Sequence changes in a minibinder against (R)-citramalate synthase

The binder covers a surface of (R)-citramalate synthase from Bacteroidota where helix, strand and loop lie side by side. The loop and the start of the helix carry acidic side chains, later turns of the helix are basic, and the strand offers hydrophobic side chains and accessible backbone groups. All structures and binding effects described here come from computation, and none has been measured.

Target sequence, which may be one domain of the enzyme: MRKVTERIILLGDKKELVTKEDLPYIVSDVLKQESTDNKVVLRSYFVTLMYGLKPMATLSIEIEGKVYEESSSGDGQYDAFVRALRKIYKVTLGRKFPMLMNYAVSIPPGGRTDAFVQTVITWNFKDRVFRTRGLDADQTEAAIKATIKMLNLIENSNEG

Starting binder, 65 residues: SEEEIEIARKLIKELSEIANAFKRSKGIDPKLGRYALEGLTDEDQKYVLSIYNVIFELEDFLDAQ

Co-folded model of the target and the binder:
Amino acid sequence: MRKVTERIILLGDKKELVTKEDLPYIVSDVLKQESTDNKVVLRSYFVTLMYGLKPMATLSIEIEGKVYEESSSGDGQYDAFVRALRKIYKVTLGRKFPMLMNYAVSIPPGGRTDAFVQTVITWNFKDRVFRTRGLDADQTEAAIKATIKMLNLIENSNEG
Amino acid sequence: SEEEIEIARKLIKELSEIANAFKRSKGIDPKLGRYALEGLTDEDQKYVLSIYNVIFELEDFLDAQ
């Protein structure tokens, strides 16, 4: 509980506009770090964007101590990253991967345009709709952070 | 079957063209990537994303063959 309070205070100090809609995600994120180990760790990745060439992504993730590597091309850097993740989940692990239902990009209130980007992604997984967000100076990085949070949410909730 | 595979591939191409044409009609260059959706209304974004999700389902079908 103390670390949750400290995390909220730190976020509030940086942002005056922490909304009521943000609190469940912030609390869930902090409590997840407090109560469970991260089951999915993004070890490394790179994405390419070159004029006239399809973007490519290569990534390495660790799921419960086992390392998986995949690559894919895509229609955009993040699409390539998602396709590489989908290969790991659907082909290698034989697990379902959520559908992306909404993709919202914004600049946090009070921030400079070149400082931070917030990406909020709405997911549908086994008829459950939920959102994750990422914050970074780079839009693709923000989306990747939101995606890794999503993977940890579904892996932790599937303890049943 | 081989026939279902070819139908799925054809549908993927046709749906991609529909999404691209829709994006262009809204002033979005499809070459900017699948999730370059800035400027779309929530309704238009939902439409484009629903097409992409159908494409993923077809691609999943092909991967299972």

The starting binder meets this surface with a loop, which carries R34, Y35 and E38, and with helix 2, whose contacts run from Q45 to D60. Each variant is built on and compared with the reference, meaning the best design so far. The starting binder is the first reference, and changes are discarded unless stated otherwise.

(1) G33->S, in the binder loop, is predicted to be strongly deleterious. The glycine only grazes target D75 and G76, and the serine variant cannot be placed on the target with confidence. The loop may need a backbone shape that glycine adopts easily, or there may be no room for a side chain.

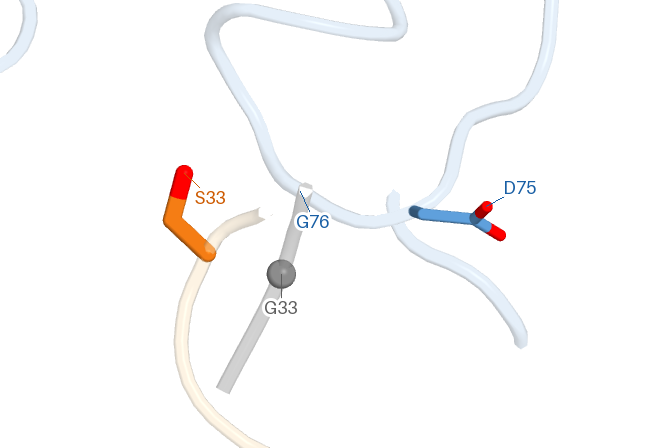
G33->S beside target D75 and G76, with the old side chain in gray, the new one in orange and target residues in blue. Only one of the repeated predictions is pictured each time, with dashes for its possible hydrogen bonds; some don't hold up in repeat predictions, and the text doesn't count them.

(2) With L37->V, also in the loop, the modelled interface deteriorates. Leucine makes marginal contact with target Y103, and no reliable binding geometry emerges with valine. A shorter side chain that branches next to the backbone may fall short of the tyrosine or alter the loop's shape.

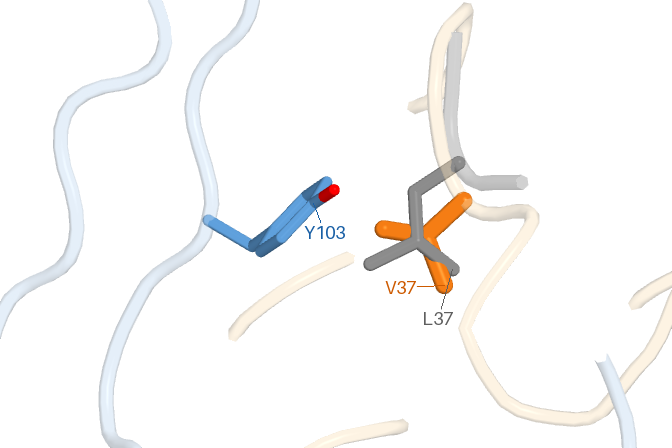
L37->V near target Y103, with the variant laid onto the reference pose.

(3) L49->I/N53->A, in helix 2, makes the modelled interface deteriorate sharply. In the reference, L49 rests against target L100 and N102, while N53 lies against target M99 and hydrogen-bonds to the backbone of L100. The variant's placement is uncertain. Alanine cannot supply that hydrogen bond and isoleucine changes the shape of the packing surface, so either could be responsible.

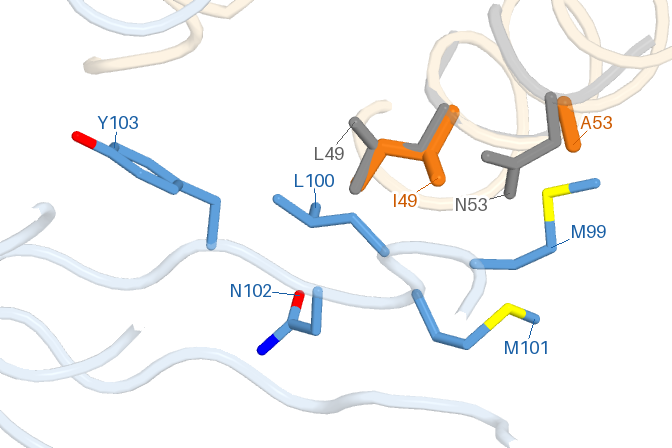
L49->I/N53->A superimposed on the reference pose, along target residues M99 to Y103.

(4) The pair G33->K/E57->F is predicted to be deleterious. It replaces the loop glycine near target D75 and G76 together with the helix 2 glutamate that touches target M99, and yields no dependable complex. The result agrees with a preference for glycine at position 33, although the phenylalanine may contribute too.

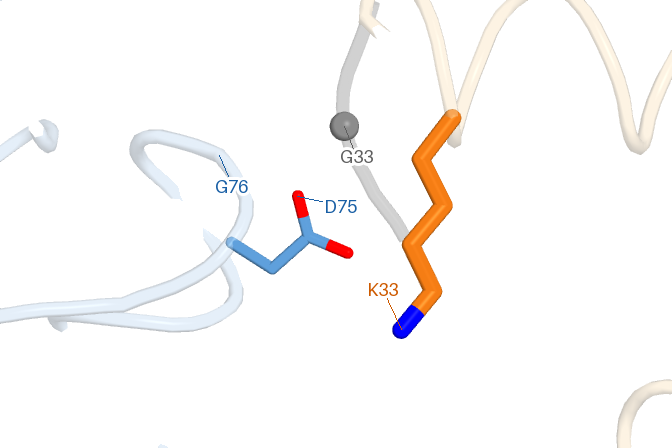
G33->K near target D75 and G76, overlaid on the reference pose.

(5) The modelled interface deteriorates with Q45->Y in helix 2. The glutamine hydrogen-bonds to the backbone of target Y103, whereas the tyrosine variant has no well-defined position. A rigid aromatic ring is probably a poor substitute for a flexible amide in pairing with a strand's backbone.

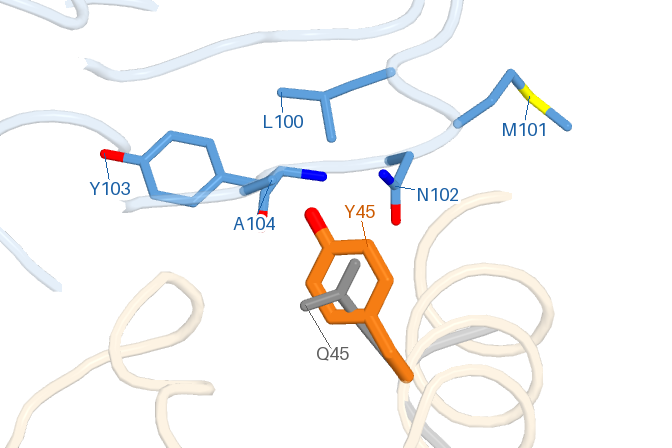
Q45->Y placed on the reference pose, beside target residues L100 to A104.

(6) G33->S/E59->R is predicted to be deleterious. Besides altering the loop glycine, it reverses the charge of a helix 2 residue that forms a salt bridge with target R83. The new contacts cannot be assigned. Repulsion between the arginines is plausible, but the decline is smaller than with G33->S alone, so this variant does not establish that E59->R is itself harmful.

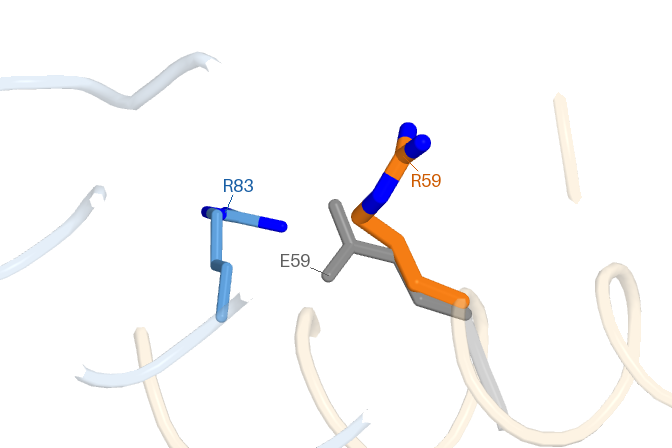
E59->R and target R83, with the variant aligned to the reference pose.

(7) P30->N, a loop change, causes the modelled interface to deteriorate. The proline has no persistent contact with the target, yet the variant fails to dock convincingly. Contacts do not explain this result; proline's rigidity may help hold the loop in shape.

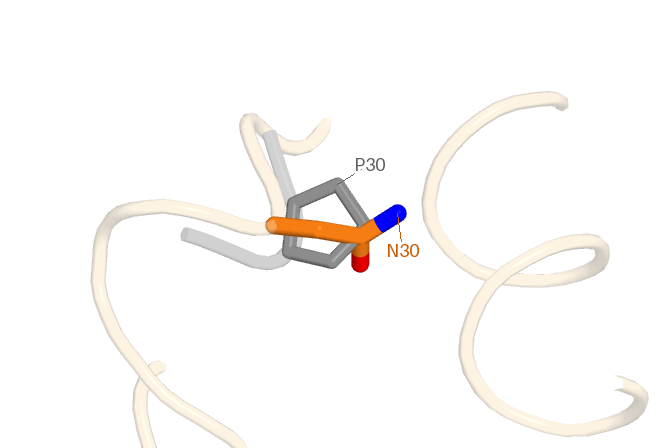
P30->N laid onto the reference pose, with no target residue close enough to draw.

(8) Reversing a charge in helix 2 through E57->K is predicted to be deleterious. Glutamate lies against target M99, and where lysine would sit is unresolved. Because this part of the binder faces target R83, R86 and K90, added positive charge is likely to be unfavorable.

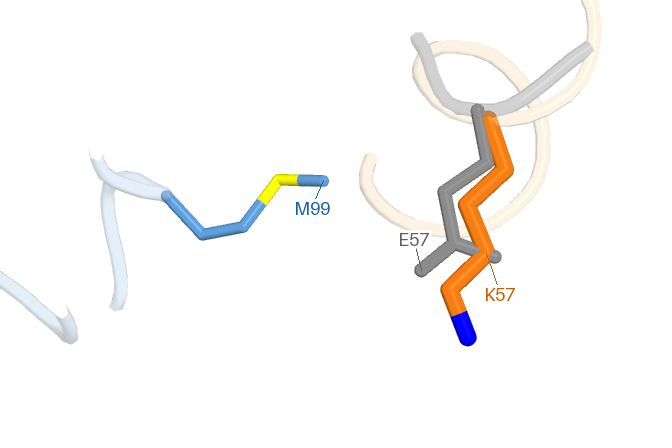
E57->K next to target M99, overlaid on the reference pose.

(9) With R34->Y in the loop, the modelled interface deteriorates severely. R34 forms a backbone-to-backbone hydrogen bond with target D75 and lies against target D79 in a salt bridge, although it is also near the like charge of target R83. No credible complex is obtained with tyrosine. Losing the attraction to the acidic patch appears to outweigh any relief from repulsion.

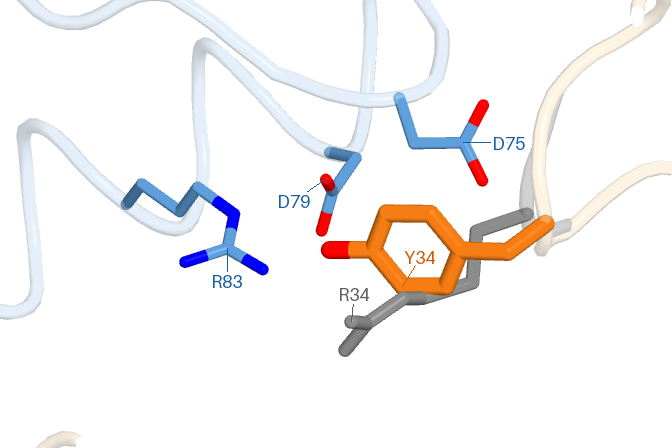
R34->Y among target D75, D79 and R83, superimposed on the reference pose.

(10) With F56->N in helix 2, the modelled interface improves greatly. Phenylalanine lies against target R83 and R86, and asparagine keeps only the R86 contact. Elsewhere, binder R34 gains a salt bridge with target D75 and is no longer close to R83. Binder E57 exchanges its contact with target M99 for a salt bridge with K90, and binder E38 now touches target V105. A small polar side chain probably suits this charged surface better than a bulky ring and lets the surrounding ion pairs settle. This variant becomes the reference.

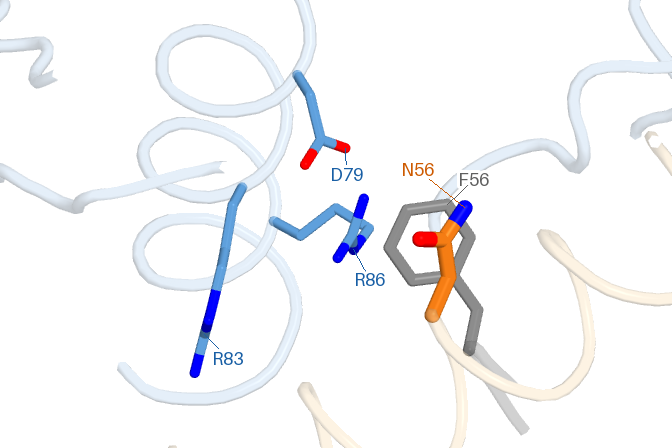
F56->N with target D79, R83 and R86.

(11) Y35->M/D60->S is predicted to be highly deleterious. In the loop, Y35 nestles among target Y78, D79, L100 and Y103, while D60 in helix 2 forms salt bridges with target R86 and K90. The variant's orientation is uncertain. Methionine lacks the flat ring that spans the target's helix and strand, and serine lacks the charge, but their effects cannot be separated.

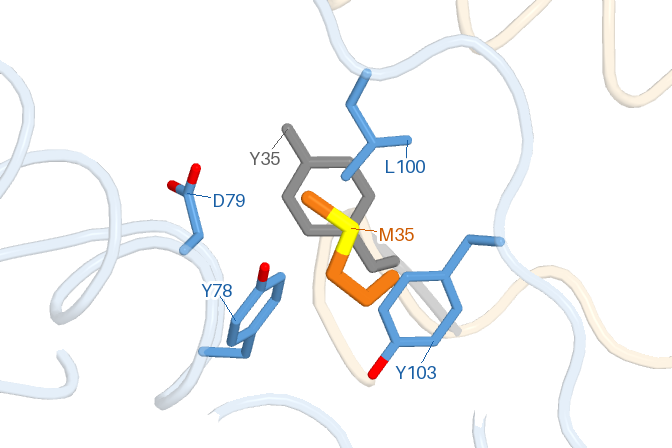
Y35->M on the reference pose, surrounded by target Y78, D79, L100 and Y103.

(12) The loop change T41->S makes the modelled interface deteriorate. Neither residue keeps in contact with the target, but the hydrogen bond from binder Q45 to the backbone of target Y103 disappears. The effect seems indirect: threonine's methyl group may support the local structure that positions Q45.

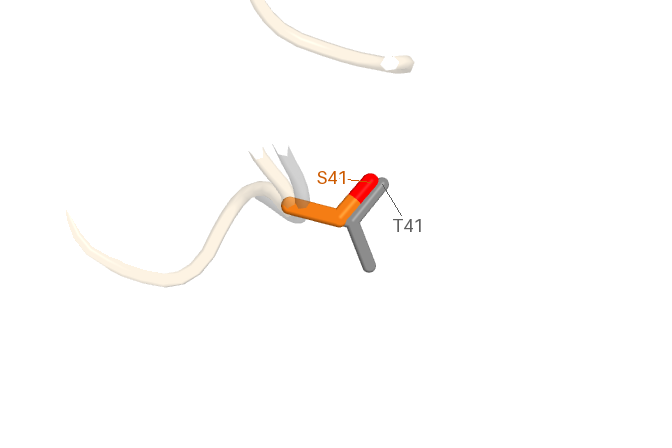
T41->S, with no target residue near enough to be shown.

(13) R34->Y/Q45->L is predicted to be strongly deleterious. R34 now forms salt bridges with target D75 and D79, and Q45 hydrogen-bonds to target N102 and the backbone of Y103. No trustworthy arrangement is found for the variant. Tyrosine has no positive charge and leucine no polar side-chain group, so both losses may matter, consistent with variants 5 and 9.

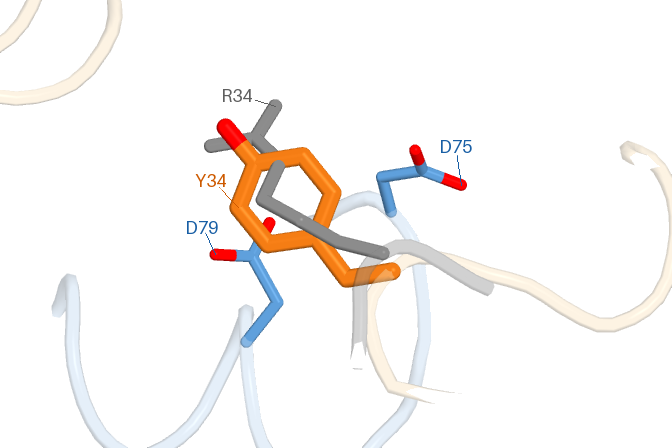
R34->Y beside target D75 and D79, aligned to the reference pose.

(14) The modelled interface deteriorates markedly with R34->M/N53->Q. The variant cannot be positioned reliably. Methionine keeps much of arginine's length but cannot form ion pairs with target D75 and D79. Glutamine keeps the amide of N53, but its extra carbon may misalign the hydrogen bond to the backbone of target L100. Either change could account for the result.

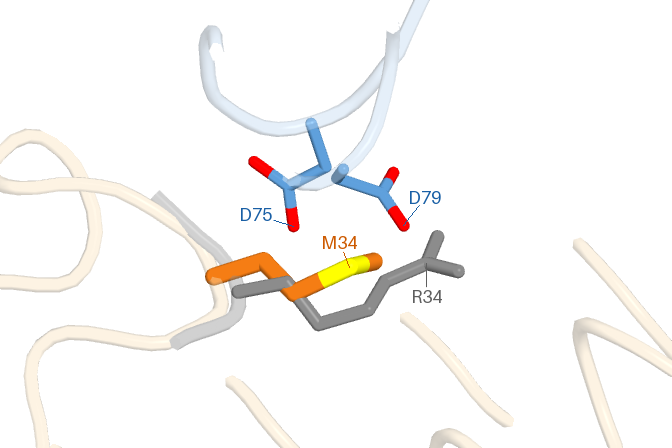
R34->M near target D75 and D79, laid onto the reference pose.

(15) D60->E, in helix 2, is predicted to be severely deleterious. Aspartate sits against target R86 and K90 and pairs with their charges, whereas the glutamate variant finds no definite binding mode. Since charge is preserved, the likely requirement is geometric, with the shorter side chain holding its carboxylate at a suitable distance.

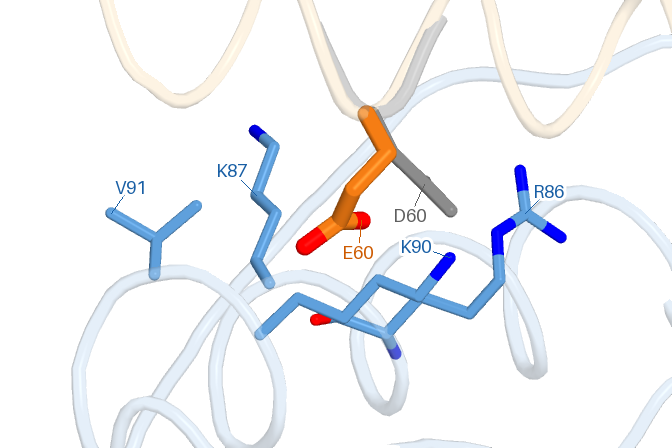
D60->E overlaid on the reference pose, with target R86, K87, K90 and V91.

(16) With the loop changes R34->K/L37->P, the modelled interface deteriorates steeply. The reference contacts, R34 with target D75 and D79 and L37 lightly with target Y103, have no reliable counterpart in the variant's model. Lysine retains the charge but lacks arginine's broad hydrogen-bonding group, and proline may distort the loop. The pair does not reveal whether lysine alone would be tolerated.

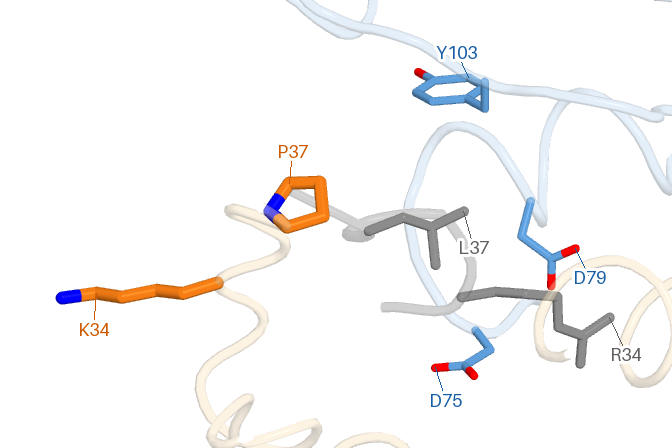
R34->K/L37->P on the reference pose, near target D75, D79 and Y103.

(17) E38->D/E57->V is predicted to be strongly deleterious. In the loop, E38 rests on target V105 and hydrogen-bonds to target Q139, while the shorter aspartate merely brushes V105. In helix 2, valine gives up the salt bridge with target K90 and makes no lasting contact. Both positions lose interactions, and the share of each in the decline is unknown.

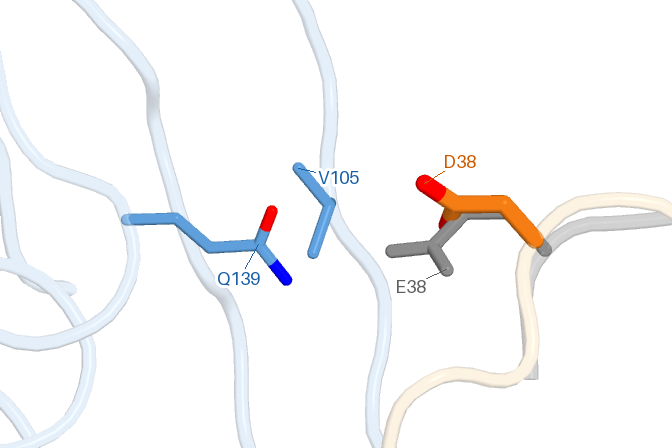
E38->D with target V105 and Q139.

(18) Y35->D/E38->Y, both in the loop, makes the modelled interface deteriorate greatly. The changes remove the ring lodged among target Y78, D79, L100 and Y103, and replace the glutamate that reaches target V105 and Q139. The resulting complex is too uncertain to interpret. Aspartate would probably be poorly suited to a partly hydrophobic site beside the acidic D79, though the new tyrosine may also interfere.

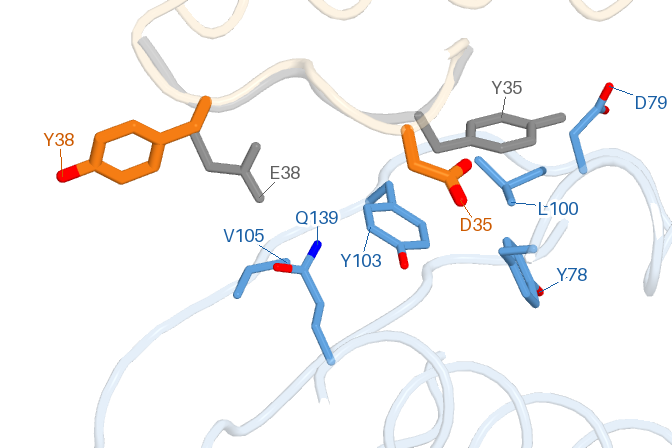
Y35->D/E38->Y superimposed on the reference pose, with target Y78, D79, L100, Y103, V105 and Q139.

(19) L37->F/E38->S, both in the loop, is predicted to be beneficial. Phenylalanine settles against target Y103, which leucine only skims. Serine gives up the contacts with target V105 and Q139, and binder L49 loses its contact with target N102. Better aromatic packing plausibly outweighs these losses, but neither change is tested alone. Both are carried forward.

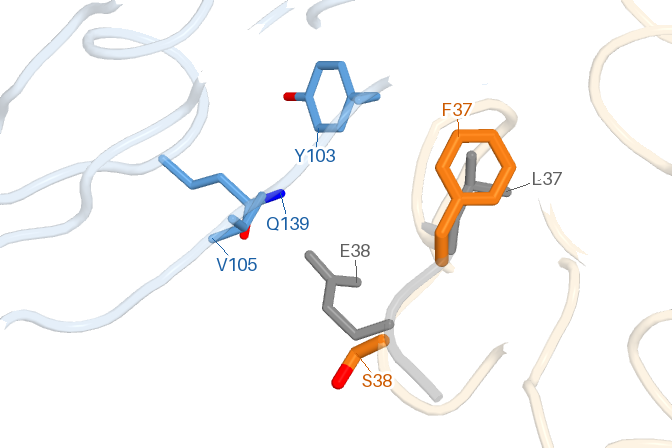
L37->F/E38->S with target Y103, V105 and Q139.

The best design overall is variant 19, which carries L37->F/E38->S/F56->N relative to the starting binder. Its interface is predicted with confidence and is greatly improved over the starting model.

Final binder: SEEEIEIARKLIKELSEIANAFKRSKGIDPKLGRYAFSGLTDEDQKYVLSIYNVINELEDFLDAQ

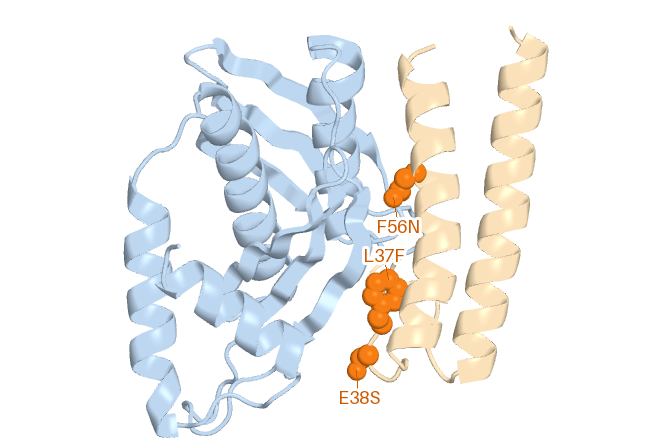
The whole final complex, with the target in pale blue, the binder in pale orange and the side chains changed by L37->F/E38->S/F56->N as orange spheres.

The predictions favor a binder that matches each charged region of this target. In the binder loop, R34 pairs with target D75 and D79, and every variant replacing it fares much worse. Helix 2 presents acids to the target's basic residues: E57 pairs with K90, E59 with R83 and R86 (despite lying near target D79), D60 with R86 and K90, and D63 with R83. Size appears to matter alongside charge, since aspartate is strongly preferred to glutamate at binder position 60. At position 56, amid these ion pairs, the small polar asparagine is strongly preferred to phenylalanine.

Toward the target strand, the models favor aromatic and hydrophobic packing combined with amides that reach the backbone. Binder Y35 fills the site between target Y78, D79, L100 and Y103, while binder F37 meets Y103 and L49 meets L100. Binder Q45 and N53 hydrogen-bond to the backbone of target Y103 and L100, respectively. The contacts of binder E38 are dispensable, at least when serine there accompanies F37.

The predictions argue against replacing these amides or Y35, though much of that evidence comes from paired changes. They also disfavor lysine at binder position 57 and valine at position 37. Binder G33, P30 and T41 are best retained: they make little or no contact with the target, yet a single change at each worsens the modelled interface, probably by disturbing the loop that positions the contacting side chains.